# Tuning a nanobody against a pyridoxamine 5'-phosphate oxidase-like protein

The surface this nanobody covers includes a helical stretch of aspartate, serine and phenylalanine side chains, with a loop and several strands alongside. It belongs to a pyridoxamine 5'-phosphate oxidase-like domain-containing protein from Lactobacillaceae.

Target sequence: MSTKENYNNILNQATHIALATETLDGHTPSVRVVNFLYFEDTPNTIYIATARDTTKVREIETNNHVSFTTLPVDGADAVRVTGATATQVNEKKPELFVAMDKKYDSFSFFDEAARANMNAYALTFPAAEVFAKGLNTITFD

Starting nanobody: QLQLVESGGGLVQAGGSMRLSCAASRNTANYVMGWHRQAPGKQRELVAKIKGGTPSYADSVKGRFTISRDNTKNTVYLQMNSLKVEDTAVYYCAALDMRLWIVYWGQGTQVTVSS

A model of the two together, with the target as the first chain:
Amino acid sequence: MSTKENYNNILNQATHIALATETLDGHTPSVRVVNFLYFEDTPNTIYIATARDTTKVREIETNNHVSFTTLPVDGADAVRVTGATATQVNEKKPELFVAMDKKYDSFSFFDEAARANMNAYALTFPAAEVFAKGLNTITFD
Amino acid sequence: QLQLVESGGGLVQAGGSMRLSCAASRNTANYVMGWHRQAPGKQRELVAKIKGGTPSYADSVKGRFTISRDNTKNTVYLQMNSLKVEDTAVYYCAALDMRLWIVYWGQGTQVTVSS
Repeated sequence: MSTKENYNNILNQATHIALATETLDGHTPSVRVVNFLYFEDTPNTIYIATARDTTKVREIETNNHVSFTTLPVDGADAVRVTGATATQVNEKKPELFVAMDKKYDSFSFFDEAARANMNAYALTFPAAEVFAKGLNTITFD
Repeated sequence: QLQLVESGGGLVQAGGSMRLSCAASRNTANYVMGWHRQAPGKQRELVAKIKGGTPSYADSVKGRFTISRDNTKNTVYLQMNSLKVEDTAVYYCAALDMRLWIVYWGQGTQVTVSS
């Protein structure tokens, strides 16, 4: 399989990323697991939605440079990104939440009020590392 | 493999009360337990959930419905008071495993509120 095929396969199958942000004091990485969305027609972008009242949102709003890795569904294959830019895309929440409901049964535990209290972010990146029987890089542009 | 079995549904007049039970096949301490409902022609919606000992409710049922958990019986309850015709739905017990992000569903129990 090509690197692009492996990239798409990993992102289509994965349900979680470990998302790294910088702490508010600016000296320490902070990491947590979140769900994400990937669409093949925007291959250099993934989306997250998360509650406004969380530390990660304050950290993203202070420093929008983030990193992530997918968590493997089966085996050890992963997509890793250093230097993604997080951009708030709350205007896209209706479309993203339809996709979240379709992909994630767990999203059913968030009612209208909880969803209204979420920020959505596009994480956009110029390159990704694709680990599938060795390490390869995909670039965008 | 968590199994959930609902009971307590049925027919009730508007203004009445009903209590739903959800028996789990094992301890639920590591799960967020919830009740969802699906009215005819509508999407399934969260009604109430309890995480640890902390409940939360949809706006449409606040003050009328109470979720509770008895960990010694592996059972979750939904007490429904001041029932309205709009509460008519199939009610589903659900358990969210926060470690795996997997949801287990019960079979559902019908609640019908007549005017």

Numbering runs sequentially along each chain and follows no antibody scheme. Residues belong to the binder unless marked as the target's.

At the start, Val32, His36, Leu46, Lys49, Ala94, Leu96 and Val103 surround target Phe109. His36 hydrogen-bonds to target Ser108, Lys49 to the backbone of target Phe109, and Trp105 to target Asp105, while Trp101 rests against target His16.

Each variant is built on and compared with the best design so far, called the parent sequence. All structures and outcomes here are computed, and none has been checked by experiment.

## M33H

What happens when methionine gives way to a more polar histidine in CDR1?

Prediction: M33H leaves the modelled interface about the same. Either residue only grazes target Phe109, so little seems to depend on this side chain. Met33 stays.

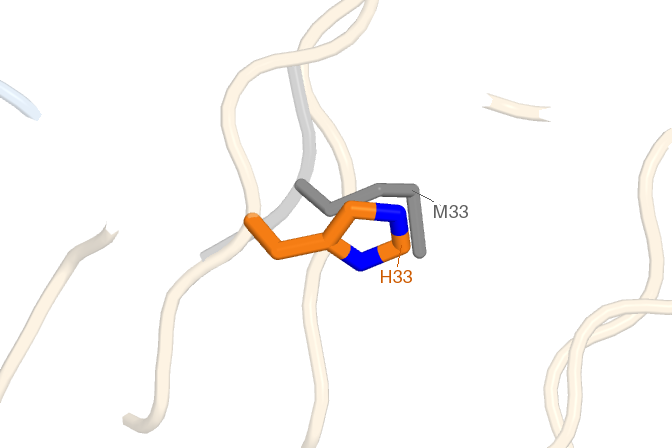
M33H, with no target residue near enough to draw; close-ups show old side chains in gray, new ones in orange and target residues in blue. Here and below, any dashes link polar atoms that lie close in one sampled model; the discussion ignores those that don't recur across predictions.

## A95V

How does a branched valine fare in place of this CDR3 alanine?

Prediction: A95V makes no appreciable difference to the modelled interface and is set aside. Ala95 only brushes target Phe109, and valine makes no lasting contact, so there is apparently little to lose.

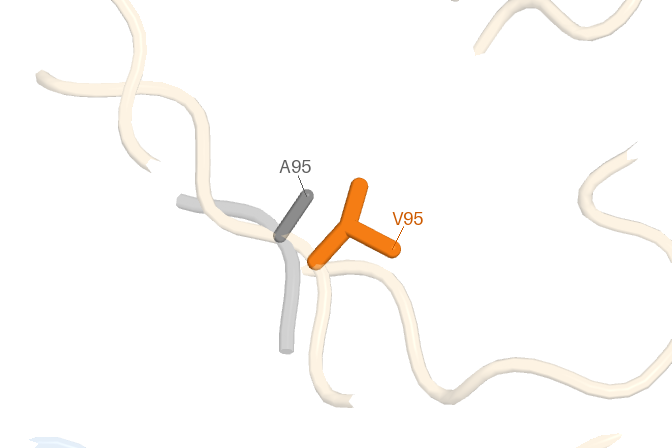
A95V, with no target residue close enough to show.

## K51D

What follows from reversing a charge in CDR2?

Prediction: K51D is predicted to stabilize the complex and enters the parent sequence. Neither residue touches the target consistently, yet in CDR3, Leu100 now meets target Val33, and Trp101 gains contact with target Phe107 and a backbone hydrogen bond to target Ser106. The effect may be indirect, through charge or loop positioning.

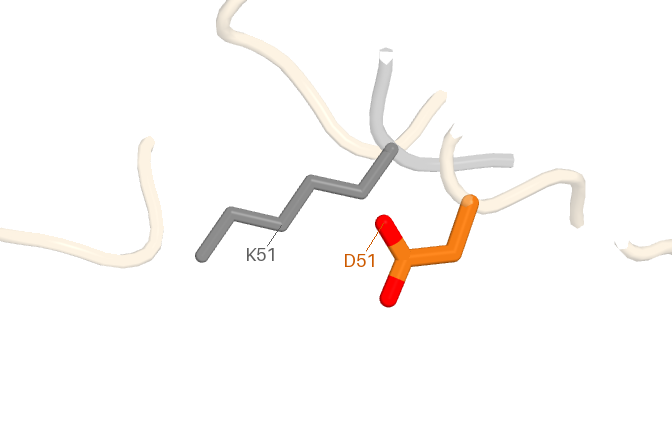
K51D, with no target residue in drawing range.

## V32G + A94L + M98L

What if CDR1 loses a side chain while CDR3 takes on two leucines?

Prediction: The modelled interface deteriorates sharply, and the parent sequence stands. Val32 and Ala94 lie against target Phe109 in the parent, and Met98 against target Phe110, but the variant cannot be placed reliably. Glycine may open a gap while Leu94 crowds the ring, though no swap can be blamed individually.

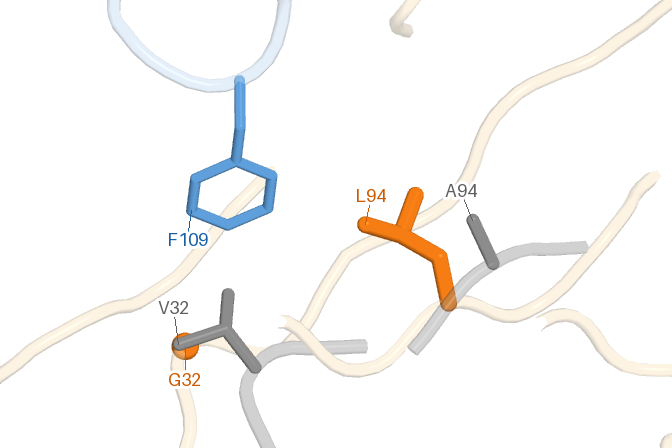
A94L and V32G beside target Phe109.

## A95V + W101Y + V103R

How does CDR3 respond to valine, a smaller aromatic ring and a positive charge?

Prediction: This combination is predicted to destabilize the complex greatly and is dropped. No dependable binding geometry emerges. In the parent, Trp101 contacts target Asn35, Phe107, Phe110 and Met118, and Val103 contacts target Asp105, Ser106 and Phe109. Since A95V alone is neutral, suspicion falls on tyrosine filling less space or arginine crowding the helix.

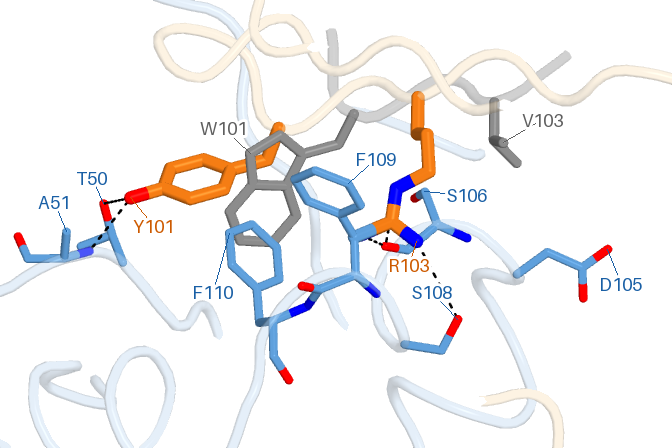
W101Y and V103R among target residues including Asp105, Ser106, Phe109 and Phe110.

## K49F + L96I + L100F

What do new phenylalanines in CDR2 and CDR3 do alongside a leucine-to-isoleucine swap?

Prediction: The modelled interface deteriorates severely, so none is kept. The parent's Lys49 bonds to the backbone of target Phe109, Leu96 touches target Ser106 and Phe109, and Leu100 meets target His16 and Val33. Phenylalanine cannot supply lysine's hydrogen bond, which may contribute, but the variant's placement is too uncertain to tell.

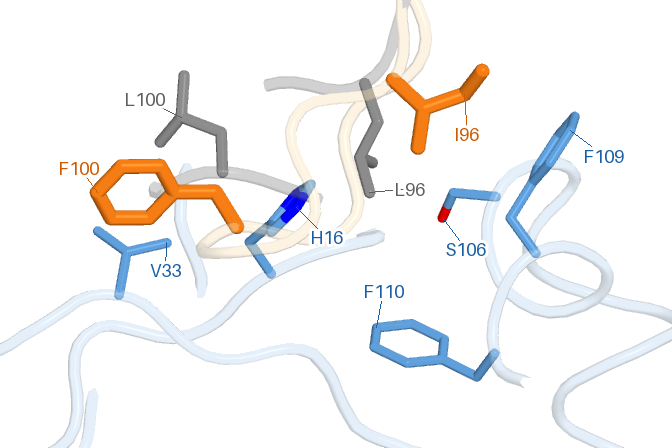
L100F and L96I with target His16, Val33, Ser106, Phe109 and Phe110.

## V32I

Does an extra carbon at this CDR1 position matter?

Prediction: With V32I, predicted stability is essentially unchanged, and the parent sequence keeps valine. Isoleucine leans on target Phe109 as valine does. Leu100 loses target Val33, and Trp101 loses target Met118 and its bond to target Ser106, at no evident net cost.

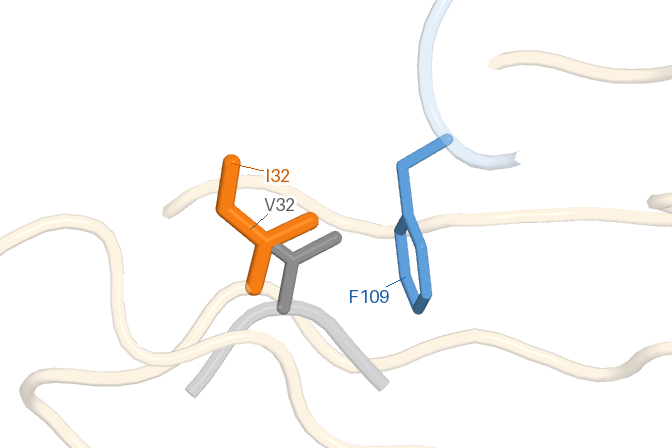
V32I next to target Phe109.

## K49M + A94I + W101F

What results from an uncharged CDR2 residue, plus one larger and one smaller side chain in CDR3?

Prediction: These swaps are predicted to destabilize the complex and are left behind. The nanobody shifts. Met49 lacks lysine's hydrogen bond and only skims target Asp111, while Ile94, Val32 and Leu46 no longer hold target Phe109, and His36 loses its bond to target Ser108.

Phe101 keeps tryptophan's partners and adds target Ala49, Met100 and Tyr104, which suggests that the trouble lies around target Phe109.

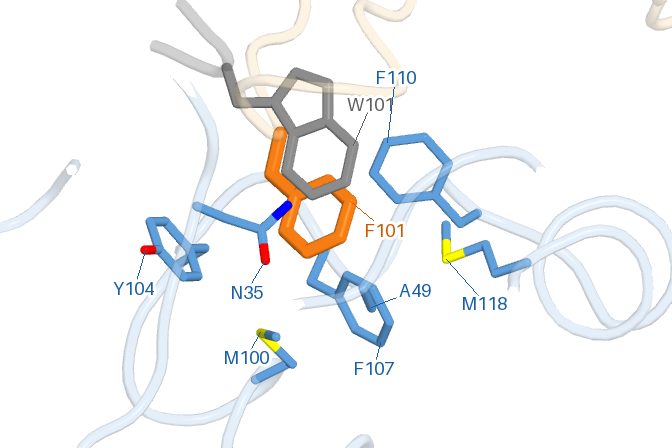
W101F with target Asn35, Ala49, Met100, Tyr104, Phe107, Phe110 and Met118.

## L96W

What does a bulky tryptophan do in place of this CDR3 leucine?

Prediction: The modelled interface holds about level, and Leu96 stays. Tryptophan retains target Ser106 and Phe109 and also reaches target Phe110, which Met98 loses. Contacts with target His16 and Val33 pass from Leu100 to Trp101, so gains and losses may cancel.

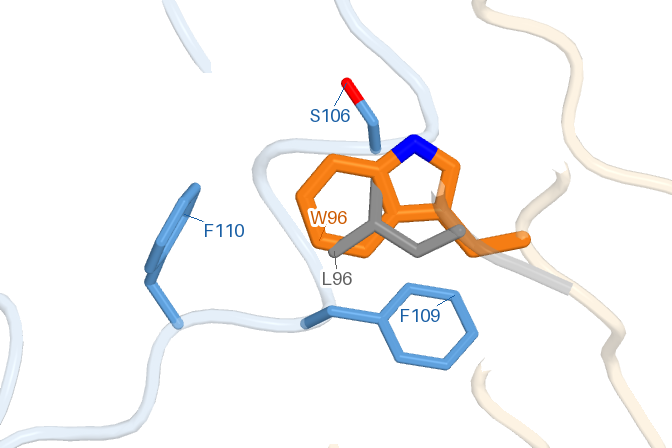
L96W against target Ser106, Phe109 and Phe110.

## V32I + M98T + V103A

What if the CDR1 isoleucine comes with two smaller CDR3 side chains?

Prediction: The modelled interface improves, and all three swaps join the parent sequence. Ile32 still touches target Phe109, Thr98 gives up methionine's contact with target Phe110, and Ala103 keeps target Asp105 and Ser106 but not Phe109. Trp101 also loses target Asn35, Phe107 and Met118. These losses do not explain the gain, and no single swap can take the credit.

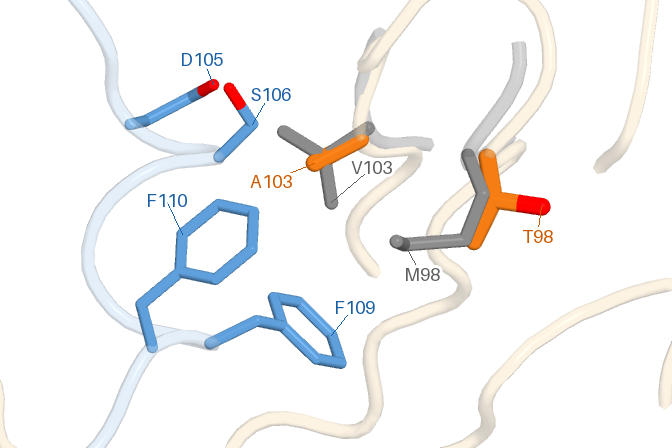
V103A and M98T with target Asp105, Ser106, Phe109 and Phe110.

## D97E

Does lengthening an acidic CDR3 side chain matter?

Prediction: D97E is predicted to stabilize the complex and is carried forward. Neither acid has a persistent target partner, but Leu96 gains target Phe110, and Trp101 gains target Asn35 and Met100. Glutamate may let the loop settle more closely against the surface.

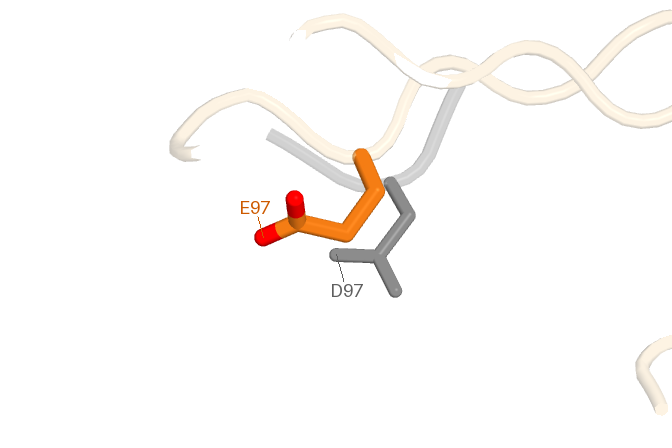
D97E, with no target residue near enough to appear.

## G34E + K49W + W101N

How does the nanobody fare with an acid in CDR1, a tryptophan in CDR2 and an asparagine in CDR3?

Prediction: The modelled interface deteriorates drastically, leaving the parent sequence as it is. In the parent, Gly34 grazes target Phe109, Lys49 bonds to its backbone, and Trp101 covers a largely hydrophobic patch including target Met100, Phe107 and Phe110. The variant has no trustworthy placement. Small, polar asparagine probably suits that patch poorly, although either other swap could contribute.

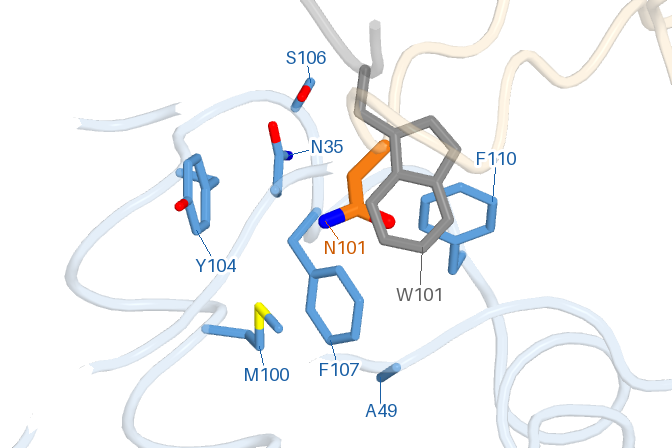
W101N amid target residues including Asn35, Met100, Phe107 and Phe110.

## A94L + R99M + L100F

What comes of making CDR3 more hydrophobic?

Prediction: The trio is predicted to destabilize the complex strongly and is discarded. Leu94 still touches target Phe109, and Met99, like arginine, only brushes target Val33. Phe100 keeps leucine's contacts and adds target Leu71. However, Leu96 loses target Phe110, and Trp101 loses target Asn35 and Met100. These are the contacts that arrive with D97E, so added bulk may unseat the loop.

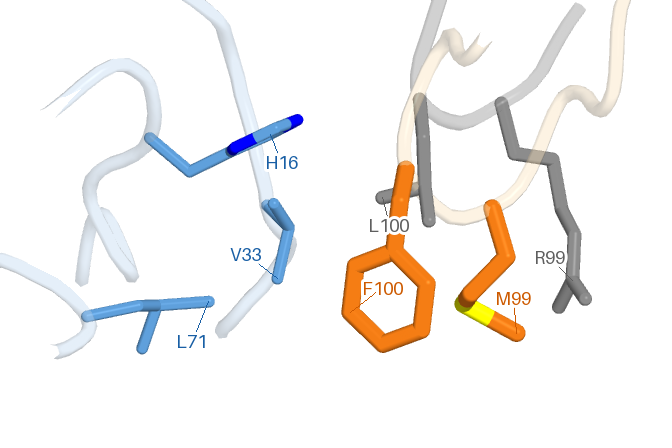
L100F and R99M near target His16, Val33 and Leu71.

## A103S

What does adding a hydroxyl to this CDR3 alanine do?

Prediction: A103S has no clear effect on the modelled interface, so alanine remains. Serine hydrogen-bonds to the backbone of target Ser106 but no longer rests on target Asp105, which also loses its bond from Trp105. One polar interaction seems to replace another.

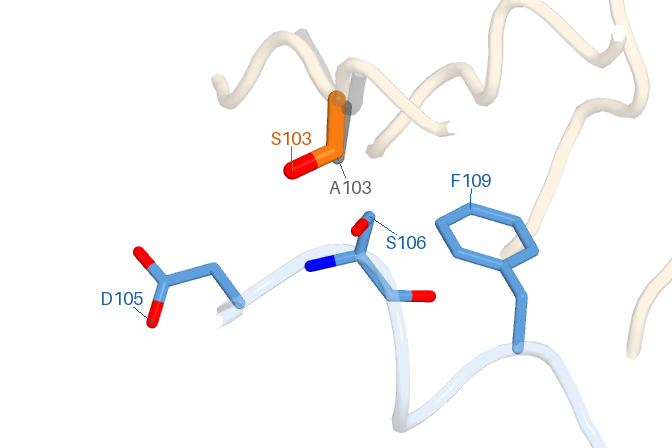
A103S beside target Asp105, Ser106 and Phe109.

## K49Y + L100Q + I102L

What happens with tyrosine in CDR2 and glutamine and leucine in CDR3?

Prediction: The modelled interface deteriorates steeply, and the swaps are not retained. The nanobody moves, with Tyr49 lying against target Phe109 and Phe110 in place of lysine's hydrogen bond. Gln100 loses target His16 and Val33, and Leu102 leaves target His16 to graze target Ser106. Despite new contacts from His36 and Leu46, the bonds to target Ser108 and Asp105 disappear, suggesting a poorer fit along the helix.

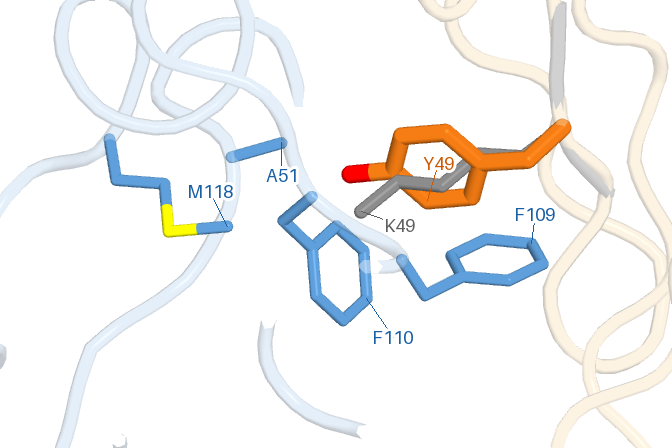
K49Y, with the old binder laid onto the new pose, near target Ala51, Phe109, Phe110 and Met118.

## V32I + K51D + D97E + M98T + V103A

The best design of the series carries these five swaps, and its confidently modelled interface improves greatly on the start.

Final nanobody: QLQLVESGGGLVQAGGSMRLSCAASRNTANYIMGWHRQAPGKQRELVAKIDGGTPSYADSVKGRFTISRDNTKNTVYLQMNSLKVEDTAVYYCAALETRLWIAYWGQGTQVTVSS

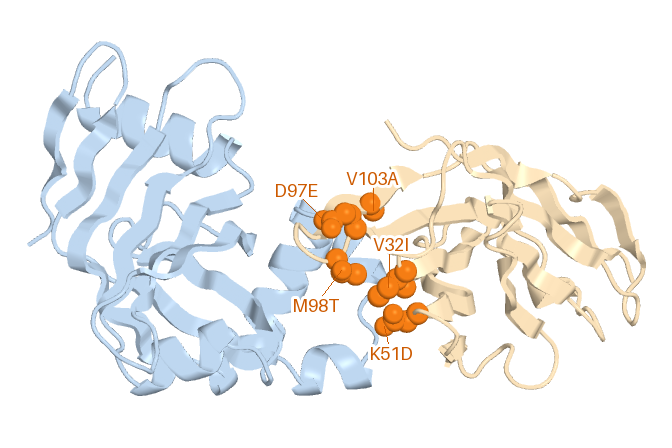
The whole final complex, with the target in pale blue, the binder in pale orange and side chains that differ from the start as orange spheres.

## What this target wants from a binder

The predictions favor a snug, mostly nonpolar enclosure for target Phe109, formed by Ile32, His36, Leu46, Ala94 and Leu96. Valine serves about equally at position 32, as does tryptophan at 96. Hydrogen bonds from His36, Lys49 and Trp105 hold the target helix, and a small alanine or serine suits position 103.

They also favor a large aromatic at 101, covering target Met100, Phe107, Phe110 and Met118, flanked by aliphatic Leu100 and Ile102 at target Val33 and His16. Asp51 and Glu97 each help without steady contacts of their own.

Avoid combinations that replace Lys49, enlarge Ala94, alter Leu100 or shrink Trp101. All those tried are predicted to destabilize the complex, although none of these swaps is assessed alone.